# Fitting a Minibinder to the Surface of RluA

The binder covers a mixed surface on the RNA pseudouridine synthase RluA: one face of a helix, a neighboring nonpolar patch, and loops rich in arginine and lysine.

Target sequence: MIAPLYRDDWLLVVNKPAGLLSVPGRGEDKQDCLSSRVQEKFPDALIVHRLDMATSGLLVFARGIEMQRQLSAMFHNREVSKRYVAIVAGKLQPDEGEINLSIGADWNERPLRKIDEATGKPSLTRYRVLSREADTTRVELEPVTGRTHQLRVHMRAIGHPILGDALYGEVASAPRLLLHAQSLSFVHPVSKVSASFVCPAPF

Starting binder, 84 residues: QVSPEELRELIDALESFAEEGVDPTSDFFFGGKKYSPKSFYELLKEIFSKLGNDLLAFYDDEEDLYEYINPFIDTLKNYLEEEQ

Co-folded model of the target and the binder:
């Protein structure tokens, strides 16, 4: 049972657990997902964005097709402010920065993505260090663009893979991917009032 | 403009494709035509553009689309229900 953190007649905000797909994948073994579970209670719920299966945190669902149209456009036009928290390997320096590296599919290593400046799509991540430990760093991440696996690929690319990453890092470094979609902010498309949602990382 | 009959036919084809679990490089068949993964991606871009719906913007390429096709099926079904 998925209980939303917020609900009204137009949208839902839910906290996706790590290890659960956002939407159904291909094949019988990929049908249990967040959208299906939400739709059991809210049959009008429609996807407007996704999180990786291994990523936890905030997801917004539209209620009905007109709201899906509006919310999808808001995400596409970068009218939704998003912040993630991650724990990455090593001591990340400096205290803040940008990762502006194009990402494309790794056709020889499906389903991986890779840095590909020649044929990839423009991709931008901003980060801010929250704290450092002996061999790890807690970091806030802002995905300015939203490419598949972007935060994971970008952190690997600068030498600081996210702990517990089975695709781009050392899976044994943590019991799960330490990446969490912690906050979302946007102007509610109906009431026109600013809305802000926070779900702290469980790590 | 996409007719209700075209939406029904497309939904049926997409559901069959999704259930088969086929290789994401497989061809898609719709309306008596064969589409490569790339041309199918372009077909859906055209359809969703006509519907004024930006859902496809969250899919980087045809492989991503082929893996996670069900949200498009759900969306198209909702458009069909509103047209009835």
């Amino acid at each position: 049972m998925i209980a939303p953190l917020y609900r009204d007649d137009w949208l839902l905000v839910v906290n996706k657990p790590a290890g659960l797909l956002s939407v159904p994948g291909r094949g019988e073994d990929k049908q249990d997902c967040l959208s299906s579970r939400v739709q059991e209670k809210f049959p009008d719920a429609l996807i407007v964005h996704r999180l990786d299966m291994a990523t936890s945190g905030l997801l917004v669902f539209a209620r009905g097709i007109e709201m899906q149209r509006q919310l999808s456009a808001m995400f596409h036009n970068r009218e939704v402010s998003k912040r993630y928290v991650a724990i990455v390997a090593g001591k990340l320096q400096p205290d803040e920065g940008e990762i502006n590296l194009s990402i494309g599919a790794d056709w020889n290593e499906r389903p991986l993505r890779k840095i590909d400046e020649a044929t990839g799509k423009p991709s931008l991540t901003r980060y801010r260090v929250l704290s450092r430990e002996a061999d790890t760093t807690r970091v806030e991440l802002e995905p300015v663009t939203g490419r598949t696996h972007q935060l994971r690929v970008h952190m690997r690319a600068i030498g600081h893979p996210i702990l517990g990453d089975a695709l781009y890092g050392e899976v044994a470094s943590a019991p799960r991917l330490l990446l969490h979609a912690q906050s979302l902010s946007f102007v509610h498309p109906v009431s026109k009032v600013s809305a802000s949602f926070v779900c702290p990382a469980p790590f | 403009q996409v007719s209700p009959e075209e939406l029904r036919e497309l939904i049926d084809a997409l559901e069959s494709f999704a259930e088969e679990g086929v290789d994401p490089t497989s061809d898609f068949f719709f309306g008596g035509k064969k589409y490569s993964p790339k041309s199918f991606y372009e077909l859906l871009k055209e359809i969703f553009s006509k519907l004024g719906n930006d859902l496809l913007a969250f899919y980087d390429d045809e492989e991503d689309l082929y893996e996670y096709i069900n949200p498009f099926i759900d969306t198209l079904k909702n458009y069909l229900e509103e047209e009835q």

All structures and effects on binding described here are computed, and none has been tested experimentally. Each variant makes substitutions in the working design, the best binder so far, and they are carried forward only if predicted binding improves.

## The helix edge and the basic loops

The first variant combines E20D and E82F. Binder Glu20 has no steady partner, while Glu82 rests against target Ile65. The prediction is a loss of affinity. Asp20 remains unengaged and Phe82 still meets Ile65, so these contacts leave the loss unexplained.

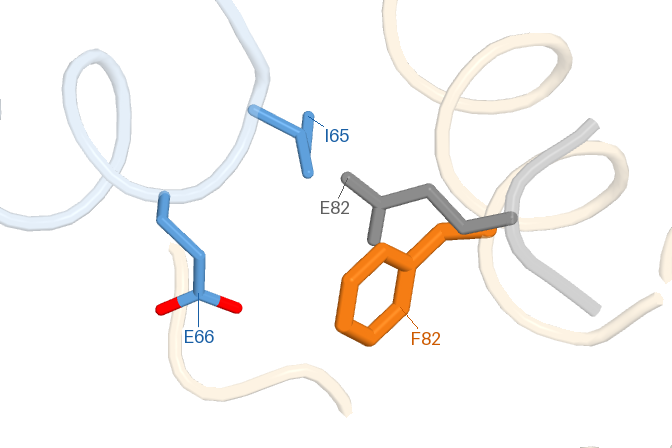
E82F beside target Ile65 and Glu66, with the old side chain gray, the new one orange and target residues blue. Each close-up shows one of several predicted models, with close polar atoms joined by dashes; the text goes by what most predictions agree on, which may be fewer bonds.

D61R and D64W replace binder Asp61, which forms a salt bridge with target Arg113, and Asp64, which pairs with target Arg50 and hydrogen-bonds to Thr148. Together they greatly weaken predicted binding. The binder can no longer be placed reliably. A positive charge and a bulky ring probably suit this arginine-rich site poorly, though their effects cannot be separated.

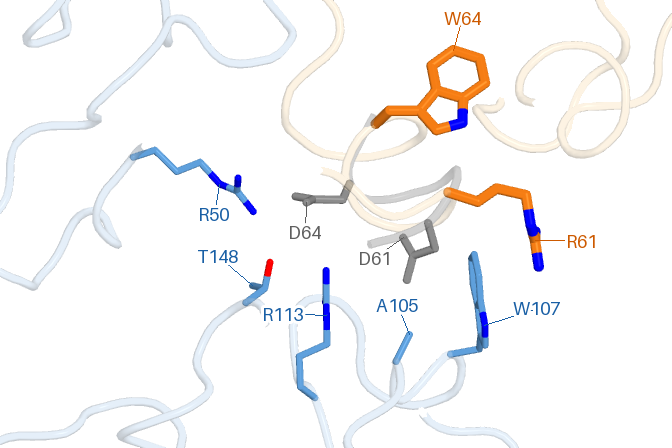
D61R and D64W near target Arg50, Arg113 and Thr148.

E63A and E82D shorten binder Glu63, which lies against target Trp107 and forms a salt bridge with Arg110, and Glu82, the neighbor of target Ile65. This variant is expected to bind more weakly than the working design. Ala63 retains only the tryptophan contact, and Asp82 scarcely reaches Ile65. Either loss could contribute.

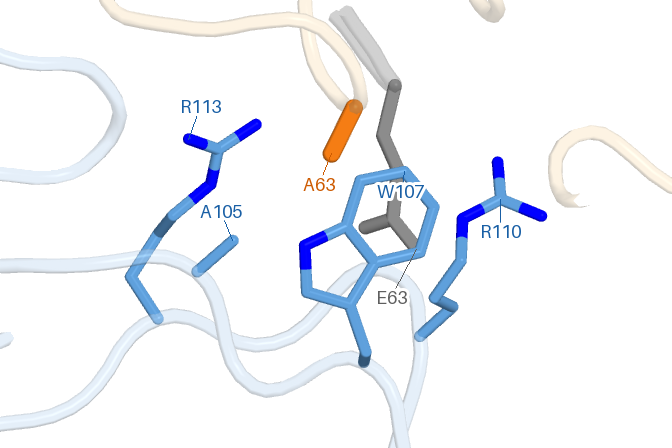
E63A beside target Trp107, Arg110 and Arg113.

## The central patch and its flanks

Y41A and F58Y alter binder Tyr41, which grazes target Lys121, and Phe58, which sits against target Val48, Ser72 and Phe75. Computed affinity hardly moves. Ala41 makes no steady contact, while Tyr58 meets target His49 and Phe75 and hydrogen-bonds to Lys82. Binder Asp60 loses its hydrogen bonding to target Thr148, so gains and losses may cancel.

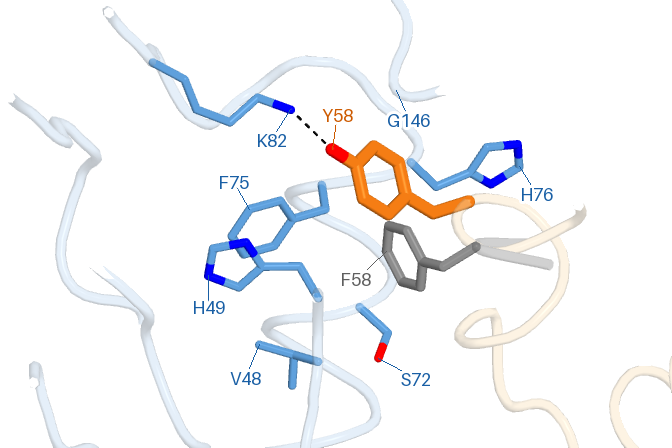
F58Y among target Val48, His49, Phe75 and Lys82.

V22Y and N78I replace binder Val22, whose backbone hydrogen-bonds to target Arg26, and Asn78, which touches target Leu46 and Ile65. The modeled interaction keeps about the same strength. Tyr22 only brushes Arg26, and Ile78 keeps the asparagine's partners. A more hydrophobic side chain there brings no evident benefit in this pairing.

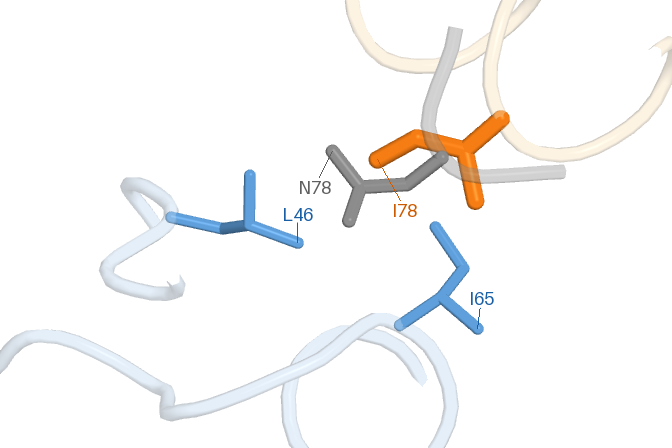
N78I beside target Leu46 and Ile65.

V22I and E63I revisit binder Val22, beside target Arg26, and Glu63, the charged partner of target Arg110. On this prediction, they would make binding weaker. Ile22 preserves the backbone hydrogen bond, and Ile63 still touches target Trp107 and Arg110 but cannot form a salt bridge. As with alanine at this position, the missing charge is a plausible cause.

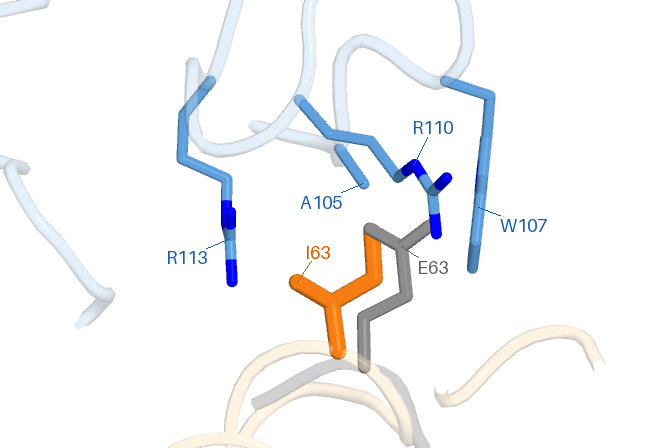
E63I near target Trp107, Arg110 and Arg113.

G21A and E67D change binder Gly21, which skims target Arg26, and Glu67, which hydrogen-bonds to Arg26 and pairs with target Lys30. Predicted affinity is roughly equal. Ala21 gains a backbone hydrogen bond to Arg26, while Asp67 keeps its own backbone bond and pairs with target Arg110 instead. The new salt bridge may compensate for the old.

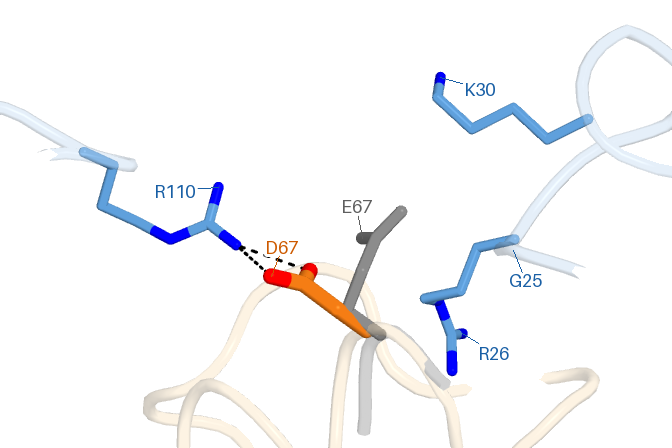
E67D among target Arg26, Lys30 and Arg110.

F17W and F58N replace binder Phe17, which leans on target Arg26, and Phe58 in the central patch. The variant will presumably bind on par with the working design, still the starting sequence. The Trp17 backbone hydrogen-bonds to Arg26, and Asn58 bonds to the backbone of target Ser72 and His76. Polar contacts may make up for the lost ring.

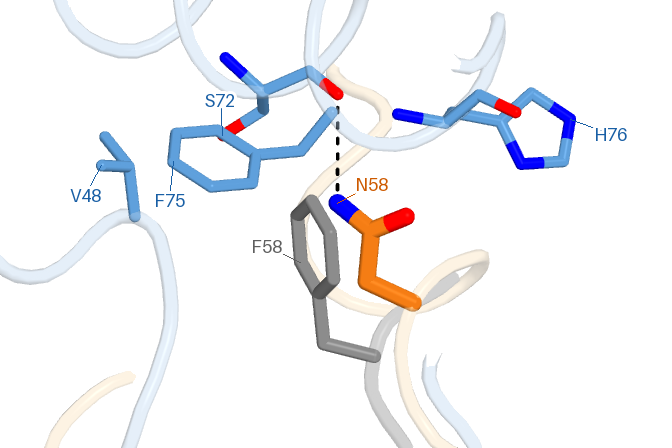
F58N beside target Ser72, Phe75 and His76.

## Along the binder's central loop

N53L, N70P and P71A come together. Binder Asn53 hydrogen-bonds to target Gln68, while Asn70 and Pro71 touch target Pro24 and Val23, respectively. Predicted affinity moves upward, and this becomes the working design. Leu53 lies against target Gln68 and Arg69, Pro70 spans target Pro24, Gly25 and Arg26, and Ala71 stays on Val23. Broader packing may explain the gain, since even long polar side chains offer a leucine some hydrocarbon surface. No single substitution can be credited.

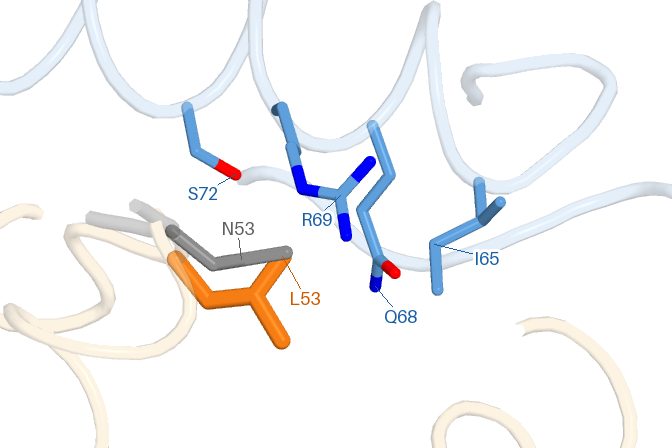
N53L beside target Gln68 and Arg69.

F17Y and D61F alter binder Phe17, whose backbone now hydrogen-bonds to target Arg26, and Asp61, still paired with target Arg113. Once they are made, the modeled interaction is severely undermined. Tyr17 keeps the backbone bond, and Phe61 touches a broad area including target Ile103, Ala105, Arg113 and Arg147. This packing apparently cannot replace the salt bridge, consistent with the variant containing D61R.

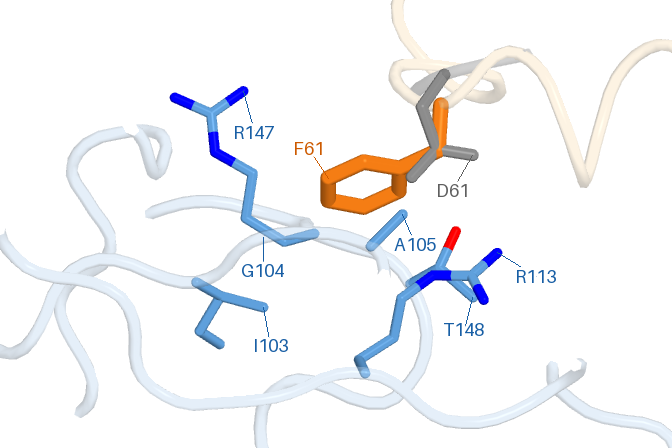
D61F among target Ile103, Ala105, Arg113 and Arg147.

L53R and E83D change binder Leu53, on target Gln68 and Arg69, and Glu83, which now forms a salt bridge with Arg69. Binding is predicted to be much weaker. Arg53 makes only glancing contact with target Ile65 and Arg69, and Asp83 has no steady partner. The shorter acid probably falls out of reach, while the new arginine may be repelled by Arg69.

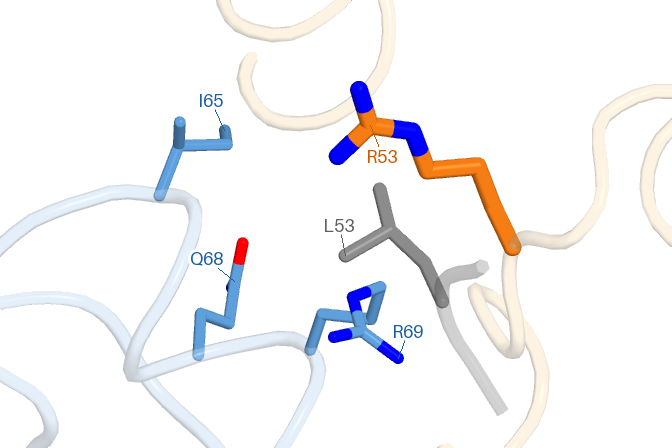
L53R near target Ile65, Gln68 and Arg69.

V22I returns alongside F58V. Binder Val22 now only grazes target Arg26, and Phe58 lies along target Ile47 through Arg50, with a backbone hydrogen bond to Arg50. The result is a predicted gain, and both substitutions are kept. Ile22 remains marginal, while Val58 retains the backbone bond and contacts with Ile47, Val48 and His49. Nearby, binder Ala57 reaches His49 and Asp54 gains a backbone bond to target Ser72. Valine may help the loop settle in this background, although it is not tested alone.

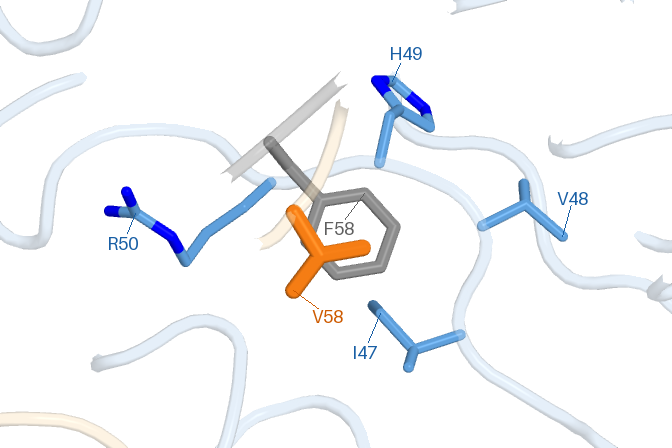
F58V along target Ile47, Val48, His49 and Arg50.

P24K and D60S replace binder Pro24, which rests on target Arg110, and Asp60, which forms salt bridges with target Lys121 and Arg147. The pair strengthens computed binding and joins the working design. Lys24 only brushes target Arg26 and Arg110. Ser60 gives up the salt bridges, keeps hydrogen bonds to Lys121 and the backbone of target Thr148, and also bonds to that threonine's side chain. A small hydroxyl group may fit better here, though Lys24 could also contribute.

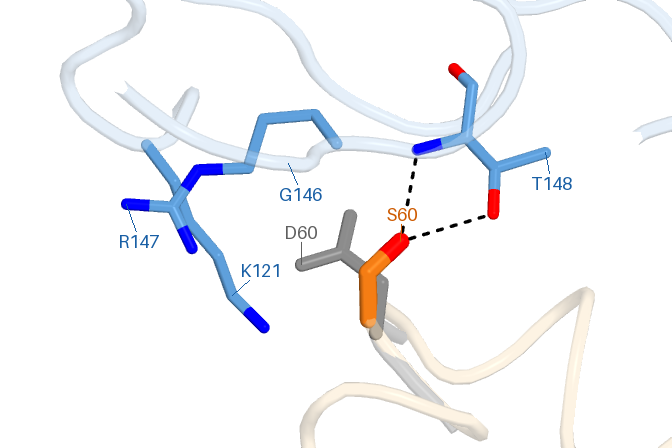
D60S among target Lys121, Arg147 and Thr148.

F40G, D54S and Y66V are made together. Binder Phe40 has no steady target contact, Asp54 hydrogen-bonds to target Ser72 and His76, and Tyr66 touches target Trp107 while its backbone bonds to Arg26. Far weaker binding is expected. No reliable bound arrangement emerges, so the cause is uncertain. Glycine may destabilize the binder's second helix, or the smaller residues at 54 and 66 may give up useful contacts.

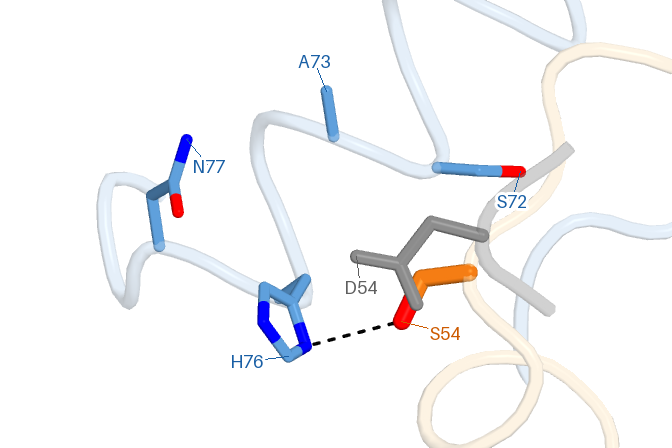
D54S beside target Ser72, Ala73 and His76.

D12E, L55F and E82A alter binder Asp12, which has no steady partner, Leu55, on target Gln68 and Ser72, and Glu82, on target Ile65. Modeled affinity moves downward. Glu12 stays unengaged and Ala82 still touches Ile65, but Phe55 loses the leucine's contacts. The ring may fit poorly, although every variant that replaces Glu82 also fares worse.

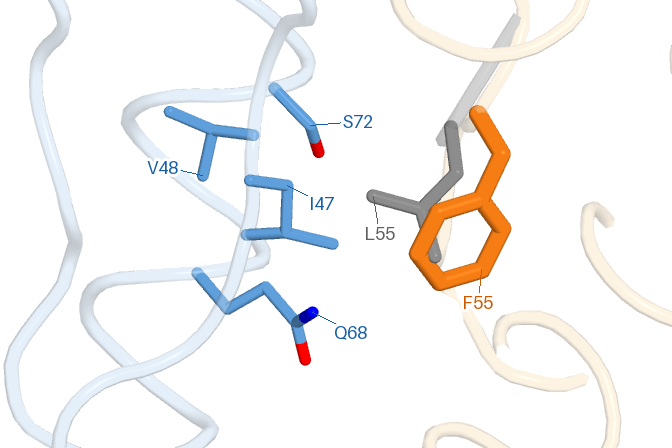
L55F near target Ile47, Gln68 and Ser72.

## The whole interface

The best design carries V22I, P24K, N53L, F58V, D60S, N70P and P71A, and is predicted to bind far better than the start.

Final sequence: QVSPEELRELIDALESFAEEGIDKTSDFFFGGKKYSPKSFYELLKEIFSKLGLDLLAVYSDEEDLYEYIPAFIDTLKNYLEEEQ

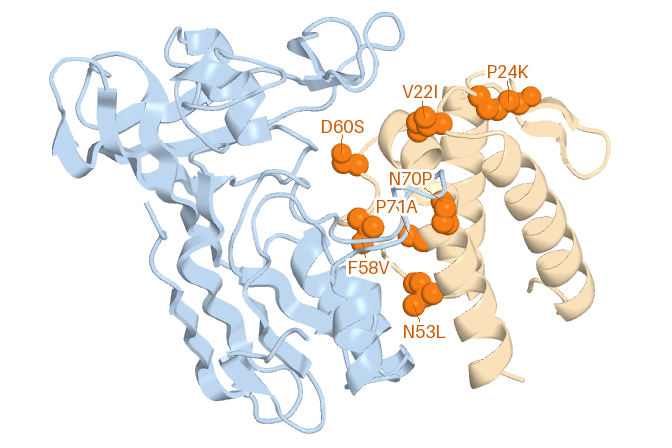
The final complex, with the target pale blue, the binder pale orange and side chains that differ from the start as orange spheres.

The predictions favor acids at binder positions 61, 63 and 64, facing target Arg113, Arg110 and Arg50, yet prefer a design with neutral serine at 60, beside target Thr148. They favor aliphatic packing from binder Leu53 and Leu55 on the target helix, Val58 on the central patch, and Pro70 and Ala71 on the target loop from Val23 to Arg26. Binder Phe40, Asp54, Tyr66, Glu82 and Glu83 appear worth retaining.

They disfavor replacing the acids at 61, 63 and 64 with nonpolar or basic residues, placing a positive charge beside target Arg69, and adding aromatic bulk at the expense of existing contacts. Because every variant combines substitutions, each preference for an individual position remains an inference.